Redesigning a small binder against a bacterial cell-wall ligase

The target was UDP-N-acetylmuramoyl-L-alanyl-D-glutamate--2,6-diaminopimelate ligase from Marinilactibacillus piezotolerans, possibly one domain of it. This enzyme adds an amino acid to a precursor of the bacterial cell wall.

Target sequence: MEAIGHLKYENMHLVHAIRGSNGPELSKEIAESIAGWFNKMNIENIILTTSRSHVMKKDQVTEEELNAFLEVMQKNKINVAFFEELDDALQLGVERLNPEDILLISGAHSMDTGARKTLELLKQMYPDVNHEAINNVLSSKIIGMN

The binder was a 75-residue miniprotein, and it served as the first reference.

Starting binder sequence: MEKRPAIIIFIPLFSPKDIEDYIKKPKEFHIKAGNLRIIFFKVDDPDNPPAIISPEELVKIIKKVLEELKKEDEE

Predicted complex (target, then binder):
């Protein structure tokens, strides 16, 4: 932890959306990098999703891609929570978040609506959060919301 | 000042197939929403986007985010 000893946070959590159409080899390479993140940053937990309802059939994560990812997690002794649906993964990630924690939300195509979903979820789960600040972002094109 | 707010960071992980979609993503910024800070991160060079972010690159991203939030709180 010396390299990160100057970084002040309590716990770090990760929600990651696995991308389909990469093939199992690239899926493995991405998973290896995330396993490196887990060790380097002392990530408390990893939540994985295939984002099934939010990607077209051609971009669905195949069994081979998912298994390649999960085998890397298992090889590195990383226990993960897995959800097929993006909304469920994001909900658990936000539910685990406490003051002084960091939540990483990563992924490309399969996470494309993740920013909007997270902001909407925060409005529901944290009644005292500044709804005006969140609504201003949701109504803008700053975060690429579609 | 009490406990630091919780921080949510969106980090894109790209494959070569994502490059076209990445160009359309928003610029980096953050949102102050009560006891939450939400940061969106964008690659600095759209012509050479990273395909995979290494653990060392992640440390740099987190350090940059935390330093920026510290400056903001001191203002």
């Amino acid at each position: 932890m010396e390299a990160i000893g100057h970084l002040k946070y309590e716990n770090m959590h990760l929600v990651h959306a696995i991308r389909g159409s990469n093939g199992p080899e690239l899926s493995k390479e991405i998973a290896e990098s995330i396993a490196g993140w887990f060790n380097k940053m002392n990530i408390e937990n990893i939540i994985l999703t295939t984002s099934r309802s939010h990607v077209m059939k051609k971009d669905q994560v195949t069994e081979e891609e998912l298994n390649a990812f999960l085998e890397v997690m298992q090889k590195n002794k990383i226990n993960v929570a897995f959800f097929e649906e993006l909304d469920d993964a994001l909900q658990l990630g936000v539910e685990r978040l406490n003051p002084e924690d960091i939540l990483l939300i990563s992924g490309a195509h399969s996470m494309d609506t993740g920013a909007r979903k997270t902001l909407e979820l925060l409005k529901q789960m944290y009644p005292d959060v500044n709804h005006e600040a969140i609504n201003n972002v949701l109504s803008s094109k700053i975060i690429g919301m579609n | 000042m009490e406990k630091r707010p919780a921080i949510i960071i969106f980090i894109p992980l790209f494959s070569p197939k994502d490059i076209e979609d990445y160009i359309k993503k928003p610029k980096e910024f953050h949102i102050k929403a009560g006891n939450l800070r939400i940061i969106f991160f964008k690659v600095d060079d759209p012509d050479n986007p990273p395909a995979i972010i290494s653990p060392e690159e992640l440390v740099k991203i987190i350090k940059k985010v935390l330093e920026e939030l510290k400056k903001e709180d001191e203002e």

Every structure and every verdict below was computed by a model; nothing was measured in the laboratory.

The site has three parts. The target's I102 to S106 form an exposed strand edge, and the binder's first strand, residues 6 to 11, paired with it backbone to backbone. Beside it, target residues A115, T118, L119, L122, I134, V137, I142 and I143 make a greasy surface, which met the binder's F10, I31, L36 and F40. On the other side, the target helix carrying W37, K40 and M41 lay against the binder's second helix, from P55 to L66. At one end, the binder's K3 and R4 sat near the target's E100.

The first mutant combined L13V and I38E. In the reference, L13, in a loop, lightly touched the target's H16, I30, G107 and A108, while I38, on the third strand, brushed L119 and L122. The mutant was predicted to bind worse, so the reference stayed. The model gave no trustworthy placement, so the new contacts cannot be read. A charge beside two leucines may have contributed.

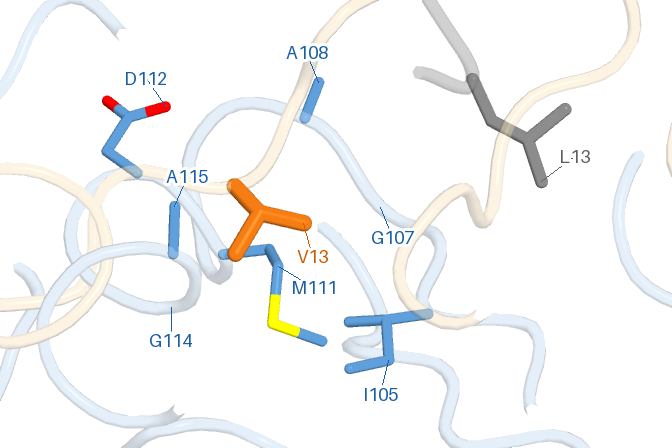
Close-up of the binder's L13V, laid onto the earlier pose, near the target's G107, A108 and M111, with the old side chain gray, the new one orange and target residues blue. Here and below, any dashes link polar atoms that lie close in one sampled model; a bond that most other predictions lack is treated as absent in the text.

The next mutant carried K3P, I9N, F10Y and I38F. K3 packed against the target's P99 and E100; I9 paired with L103 and I105 and touched I102 and L104; F10 sat against I105, A115 and T118; I38 was as before. This one came out behind in the prediction and was dropped, again without a reliable pose. Polar groups at positions 9 and 10, among mostly nonpolar neighbors, are a plausible part of the cause.

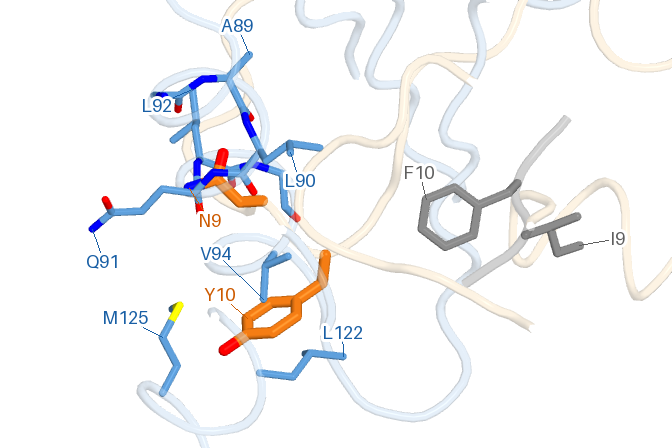
Close-up of the binder's F10Y and I9N, laid onto the earlier pose, with target residues including L90, L92, L122 and M125.

D18E and F29K came next, at two binder positions with no steady contact to the target. The mutant was expected to bind about as well as the reference, which was kept. K29 now lay against the target's I142, and I38 and F40 both reached L119, but these additions brought no predicted gain.

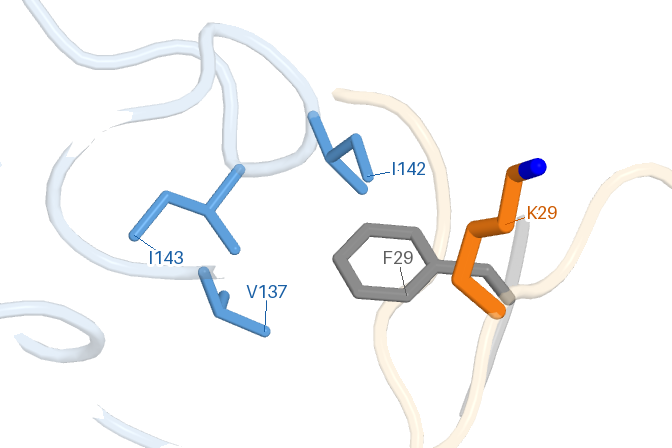
Close-up of the binder's F29K with the target's V137, I142 and I143.

Another mutant joined K3L, I7Y, I38Y and P55L. I7 paired with the target's D101 and L103 and packed on I102; P55, in the second helix, rested on G36, W37 and K40; K3 and I38 kept the contacts already described. It was expected to be a weaker binder, and the reference stood. With no dependable pose, the four cannot be separated, though losing the positive charge of K3 near E100 may have hurt.

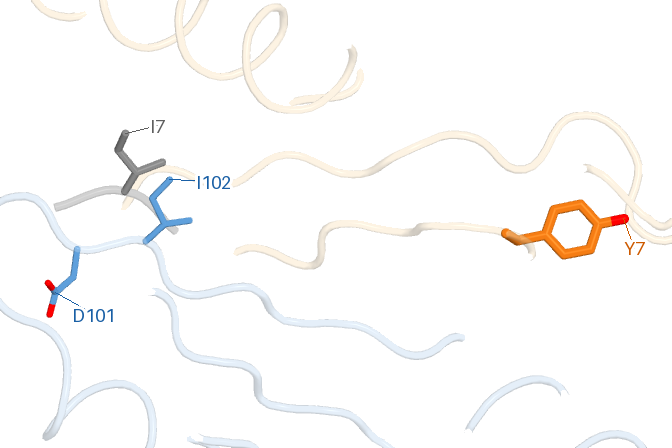
Close-up of the binder's I7Y, laid onto the earlier pose, with the target's D101 and I102.

K3Y, D18L and I52H followed. K3 still faced P99 and E100, D18 touched nothing steadily, and I52, in the loop before the second helix, leaned on the target's E29. The prediction put this mutant behind, and it was not kept. The pose was unreliable; the lost lysine charge near E100 is again a possible factor.

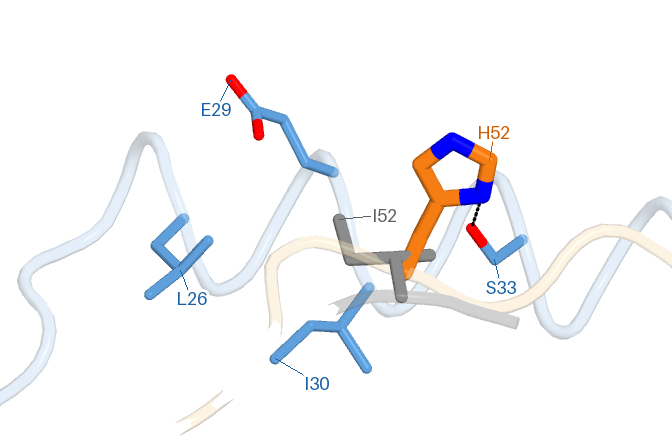
Close-up of the binder's I52H with the target's L26, E29, I30 and S33.

The next set was I9F, F10H and A33L. I9 and F10 held their places on the first strand, and A33, on the second, lightly touched the target's V129, N130 and I134. The mutant was predicted to bind worse and was set aside. No contacts could be trusted, but histidine is more polar than phenylalanine and probably suits the nonpolar surface around A115 less well.

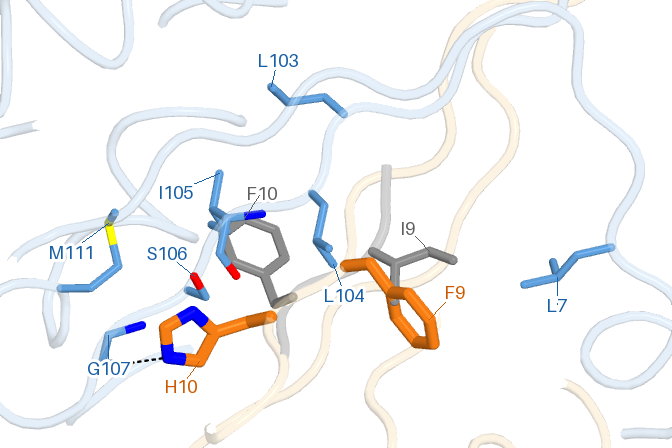
Close-up of the binder's I9F and F10H with the target's L103, L104, I105 and M111.

K32A and I38L made a gentler pair. K32 grazed the target's A133, and I38 grazed L119 and L122. The mutant was probably a weaker binder by prediction, a less certain verdict than the others, and the reference remained. Both changes are modest, no reliable pose was available, and the contacts do not explain the result.

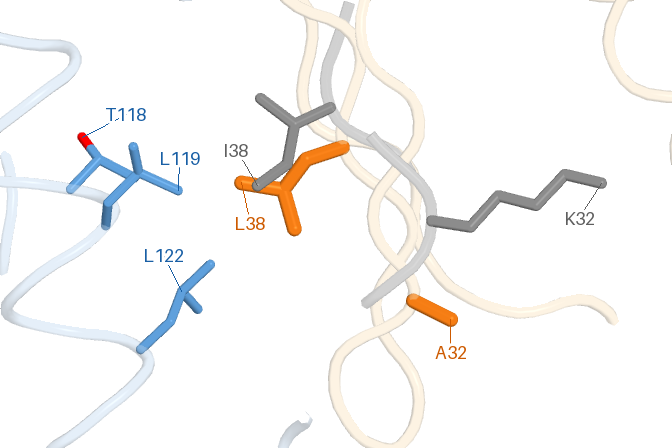
Close-up of the binder's I38L and K32A with the target's T118, L119 and L122.

I31Y, V59E and I62V were then combined. I31 packed on the target's V137, V59 on K40 and M41, and I62 on M12 and M41. This mutant was expected to be a far stronger binder, and it became the new reference. Y31 kept V137 and added I142, E59 formed a salt bridge with K40 and also touched I4, and V62 kept its contacts and gained L7. Opposite charges at E59 and K40 offer a likely reason, but the three substitutions were never tested apart.

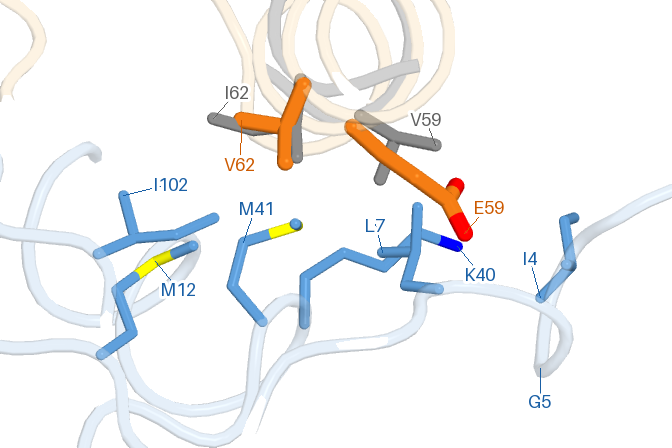
Close-up of the binder's V59E and I62V with the target's I4, L7, M12, K40 and M41.

On that background came A6F, P12L, N48M and E59M. A6 packed on the target's L97, P12 lightly touched I105, G107 and A108, N48 had no steady contact, and E59 held its salt bridge with K40. The mutant fell far behind in the prediction, so the reference did not change. Its pose was not credible; removing the negative charge opposite K40 may be part of the reason.

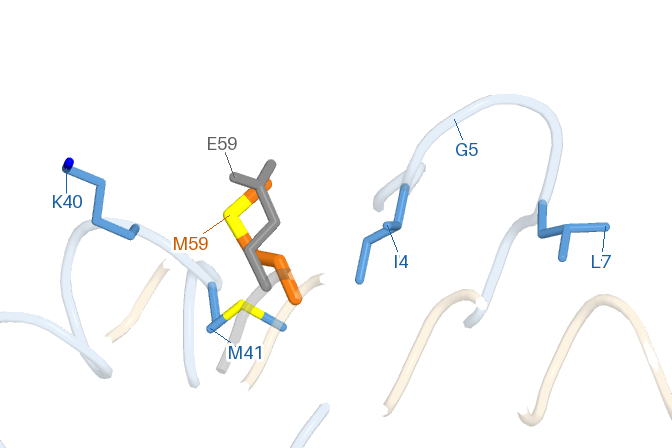
Close-up of the binder's E59M with the target's I4, L7, K40 and M41.

R4Q, L13R, A33Q and L36E were introduced together. R4 bonded through its side chain to the backbone of the target's K8 and formed a salt bridge with E100. L13 packed on A108, A33 on I134 and L36 on L122. The outcome was a much weaker predicted binder, and the reference held. No pose could be relied on, but the set took a positive charge away from E100 and placed polar or charged groups beside nonpolar residues.

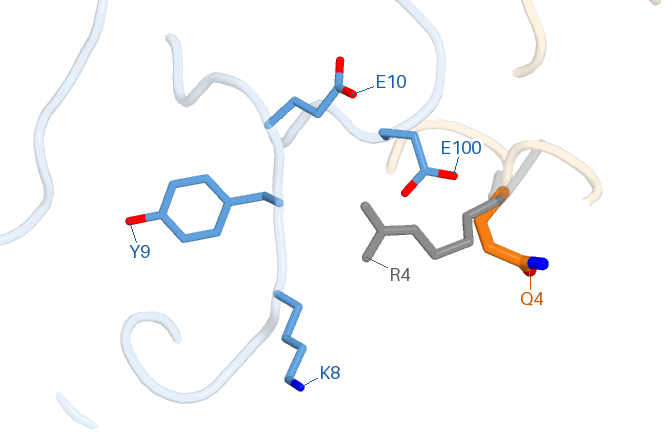
Close-up of the binder's R4Q with the target's K8, Y9, E10 and E100.

The next mutant held P5S, I11L, F14L and A51G. P5 lightly touched the target's E100 and D101; I11 paired with I105 and packed on L104 and S106; F14 and A51 had no steady contact. It came out ahead and was carried forward as the reference. S5 now shared a backbone-to-backbone hydrogen bond with E100, while L11 kept its pairing with I105 but lost its packing, and R4 lost its contact with K8. Serine's backbone can hydrogen bond in ways proline's cannot, which may have helped.

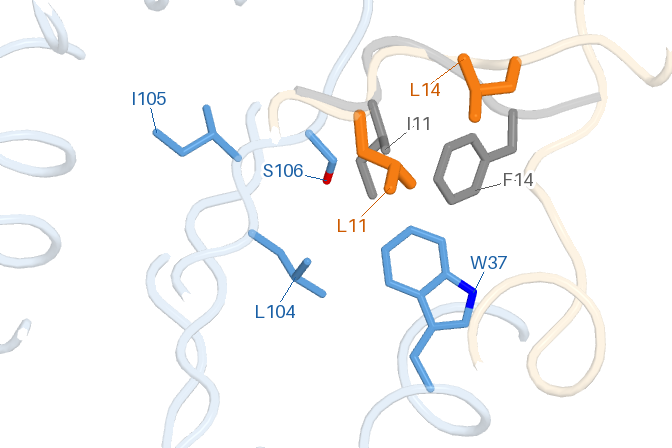
Close-up of the binder's I11L and F14L with the target's W37, L104, I105 and S106.

A6I and L13Y followed, with A6 on the target's L97 and L13 on A108. The pair was predicted to bind better, and it replaced the reference. I6 kept L97 and added N98 and Y126, whereas Y13 only lightly touched I30. S5 gained a second hydrogen bond from its backbone to E100, and P12 reached M111, though I8 lost L97 and L36 lost L122. The larger nonpolar side chain at position 6 is the likelier contributor, but the two were not separated.

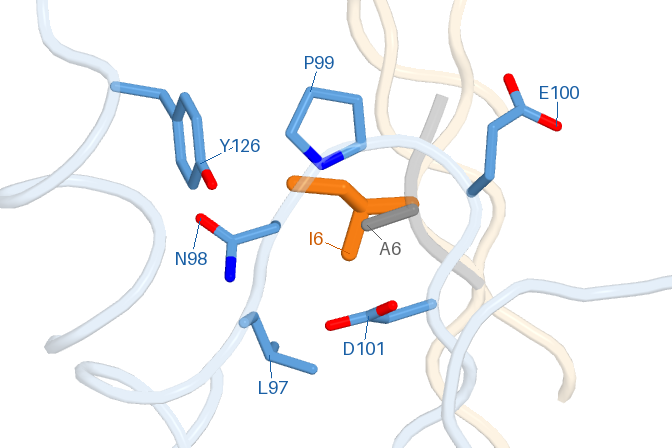
Close-up of the binder's A6I with the target's L97, N98, E100 and Y126.

F10D was paired with K64E. By now F10 packed on the target's I105, M111, A115, T118 and L119; K64 touched nothing steadily. The mutant was expected to be a far weaker binder and was discarded. The binder shifted on the target: D10 kept only a backbone pairing with I105 and a contact with S106, and I6 left L97. A charged side chain suits that nonpolar surface poorly, and K64 had no contact to lose.

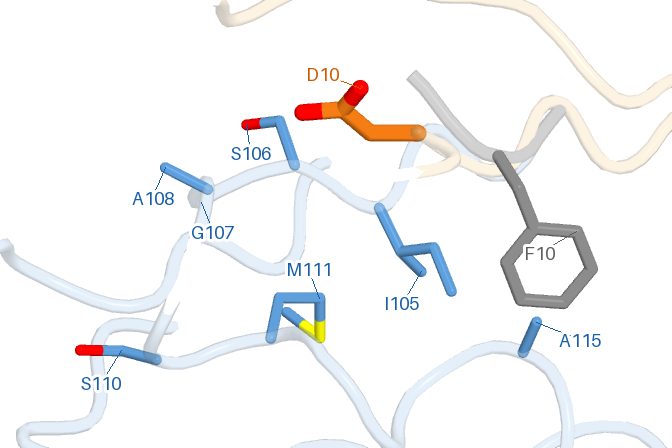
Close-up of the binder's F10D with the target's I105, S106, M111 and A115.

I38T, V43A and E56D came together. I38 packed on the target's L119 and I134, V43 had no steady contact, and E56 lightly touched K40. The prediction favored the reference, which stayed. T38 only grazed L119 and V137, and F10 lost L119, while D56 gained a salt bridge with K40. The smaller, more polar threonine probably filled the greasy surface less well, and the new salt bridge did not make up the difference.

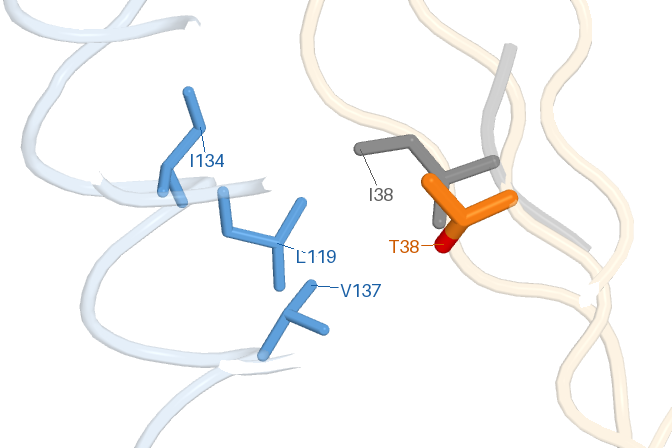
Close-up of the binder's I38T with the target's L119, I134 and V137.

F10Y, K32A, F40Y and E59D were tried next. F10 had the five contacts just listed, K32 grazed the target's A133, F40 packed on A115, V137, I142 and I143, and E59 paired with K40. This mutant was predicted to bind far worse, and nothing was carried over. The model offered no sound pose. Two added hydroxyl groups among nonpolar residues, or a shorter acid opposite K40, could each have contributed.

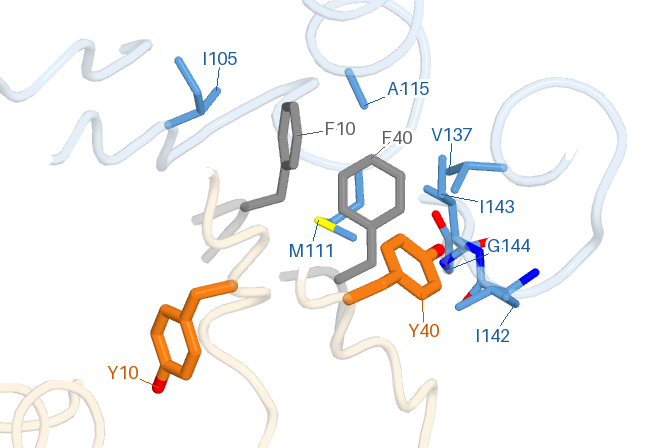
Close-up of the binder's F10Y and F40Y, laid onto the earlier pose, with the target's I105, M111, A115, V137, I142 and I143.

F10E and G34I formed the following pair. F10 was placed as before, and G34, in a loop, lightly touched the target's V129. Here too the mutant ranked far behind in the prediction, leaving the reference in place. Its pose was not reliable, but a negative charge among I105, M111 and A115 is a reasonable suspect.

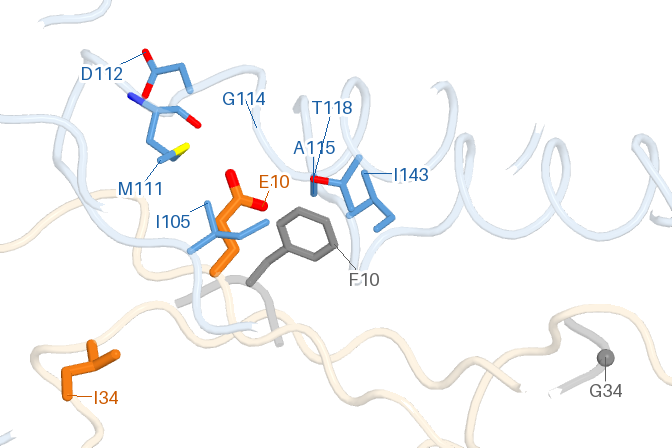
Close-up of the binder's F10E and G34I with the target's I105, M111, A115, T118 and I143.

R4Q, F40I, F41M and P55I were combined. R4 now packed on the target's P99; F40 was still against A115, V137, I142 and I143; F41 lightly touched M111 and I142; P55 lay on G36, W37 and K40. The mutant was expected to be a much weaker binder, so the reference was kept. The binder shifted, I40 held only I143, and I55 swapped G36 for M41. The smaller, non-aromatic side chain at position 40 probably covered less of the surface.

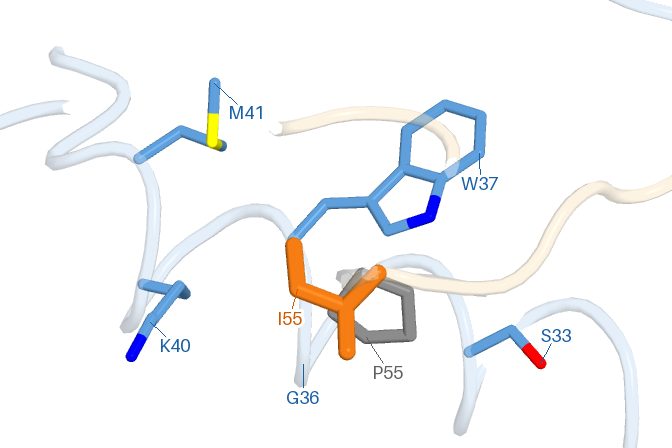
Close-up of the binder's P55I with the target's S33, G36, W37, K40 and M41.

The overall best was therefore the mutant that added A6I and L13Y to the two earlier advances. It was predicted to bind far better than the starting design.

Final binder sequence: MEKRSIIIIFLPYLSPKDIEDYIKKPKEFHYKAGNLRIIFFKVDDPDNPPGIISPEELEKIVKKVLEELKKEDEE

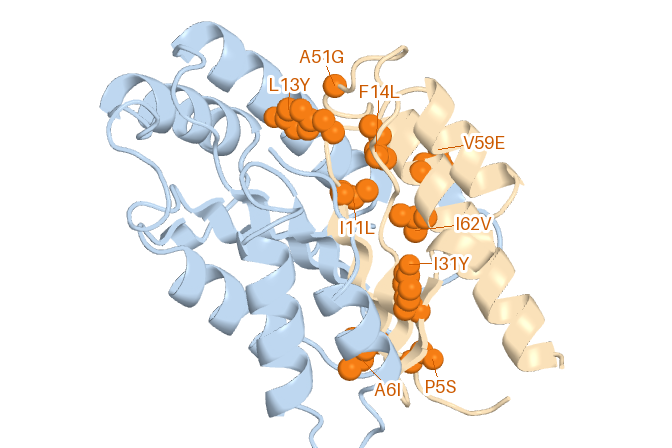
The whole final complex, with the target pale blue, the binder pale orange and the side chains that differ from the start shown as orange spheres.

What does this target want from a binder? The predictions favor a strand, binder residues 6 to 11, paired along the target's D101 to I105. Isoleucine is the safest choice at 7 and 9, where every replacement came in a losing set. Position 6 did well with isoleucine, while phenylalanine there appeared only in a failed combination.

The greasy surface from I105 to L122 favors phenylalanine at position 10: tyrosine, histidine, aspartate and glutamate all fell behind, always with other changes. F40 deserves the same respect, since neither tyrosine nor isoleucine replaced it successfully. Isoleucine at 38 is also best kept, as polar and nonpolar replacements alike lost, for no single clear reason.

Along the helix, the predictions favor a glutamate at 59 facing the target's K40; methionine and aspartate there were both in losing sets. P55 is best left against W37, with nonpolar residues at 58 and 62. Near the target's E100, they favor keeping K3 and R4 positive and having serine at 5, whose backbone can hydrogen bond.

Above all, avoid charged or polar side chains against the nonpolar surface. Because substitutions nearly always came in groups, these are well-supported leanings, not isolated effects.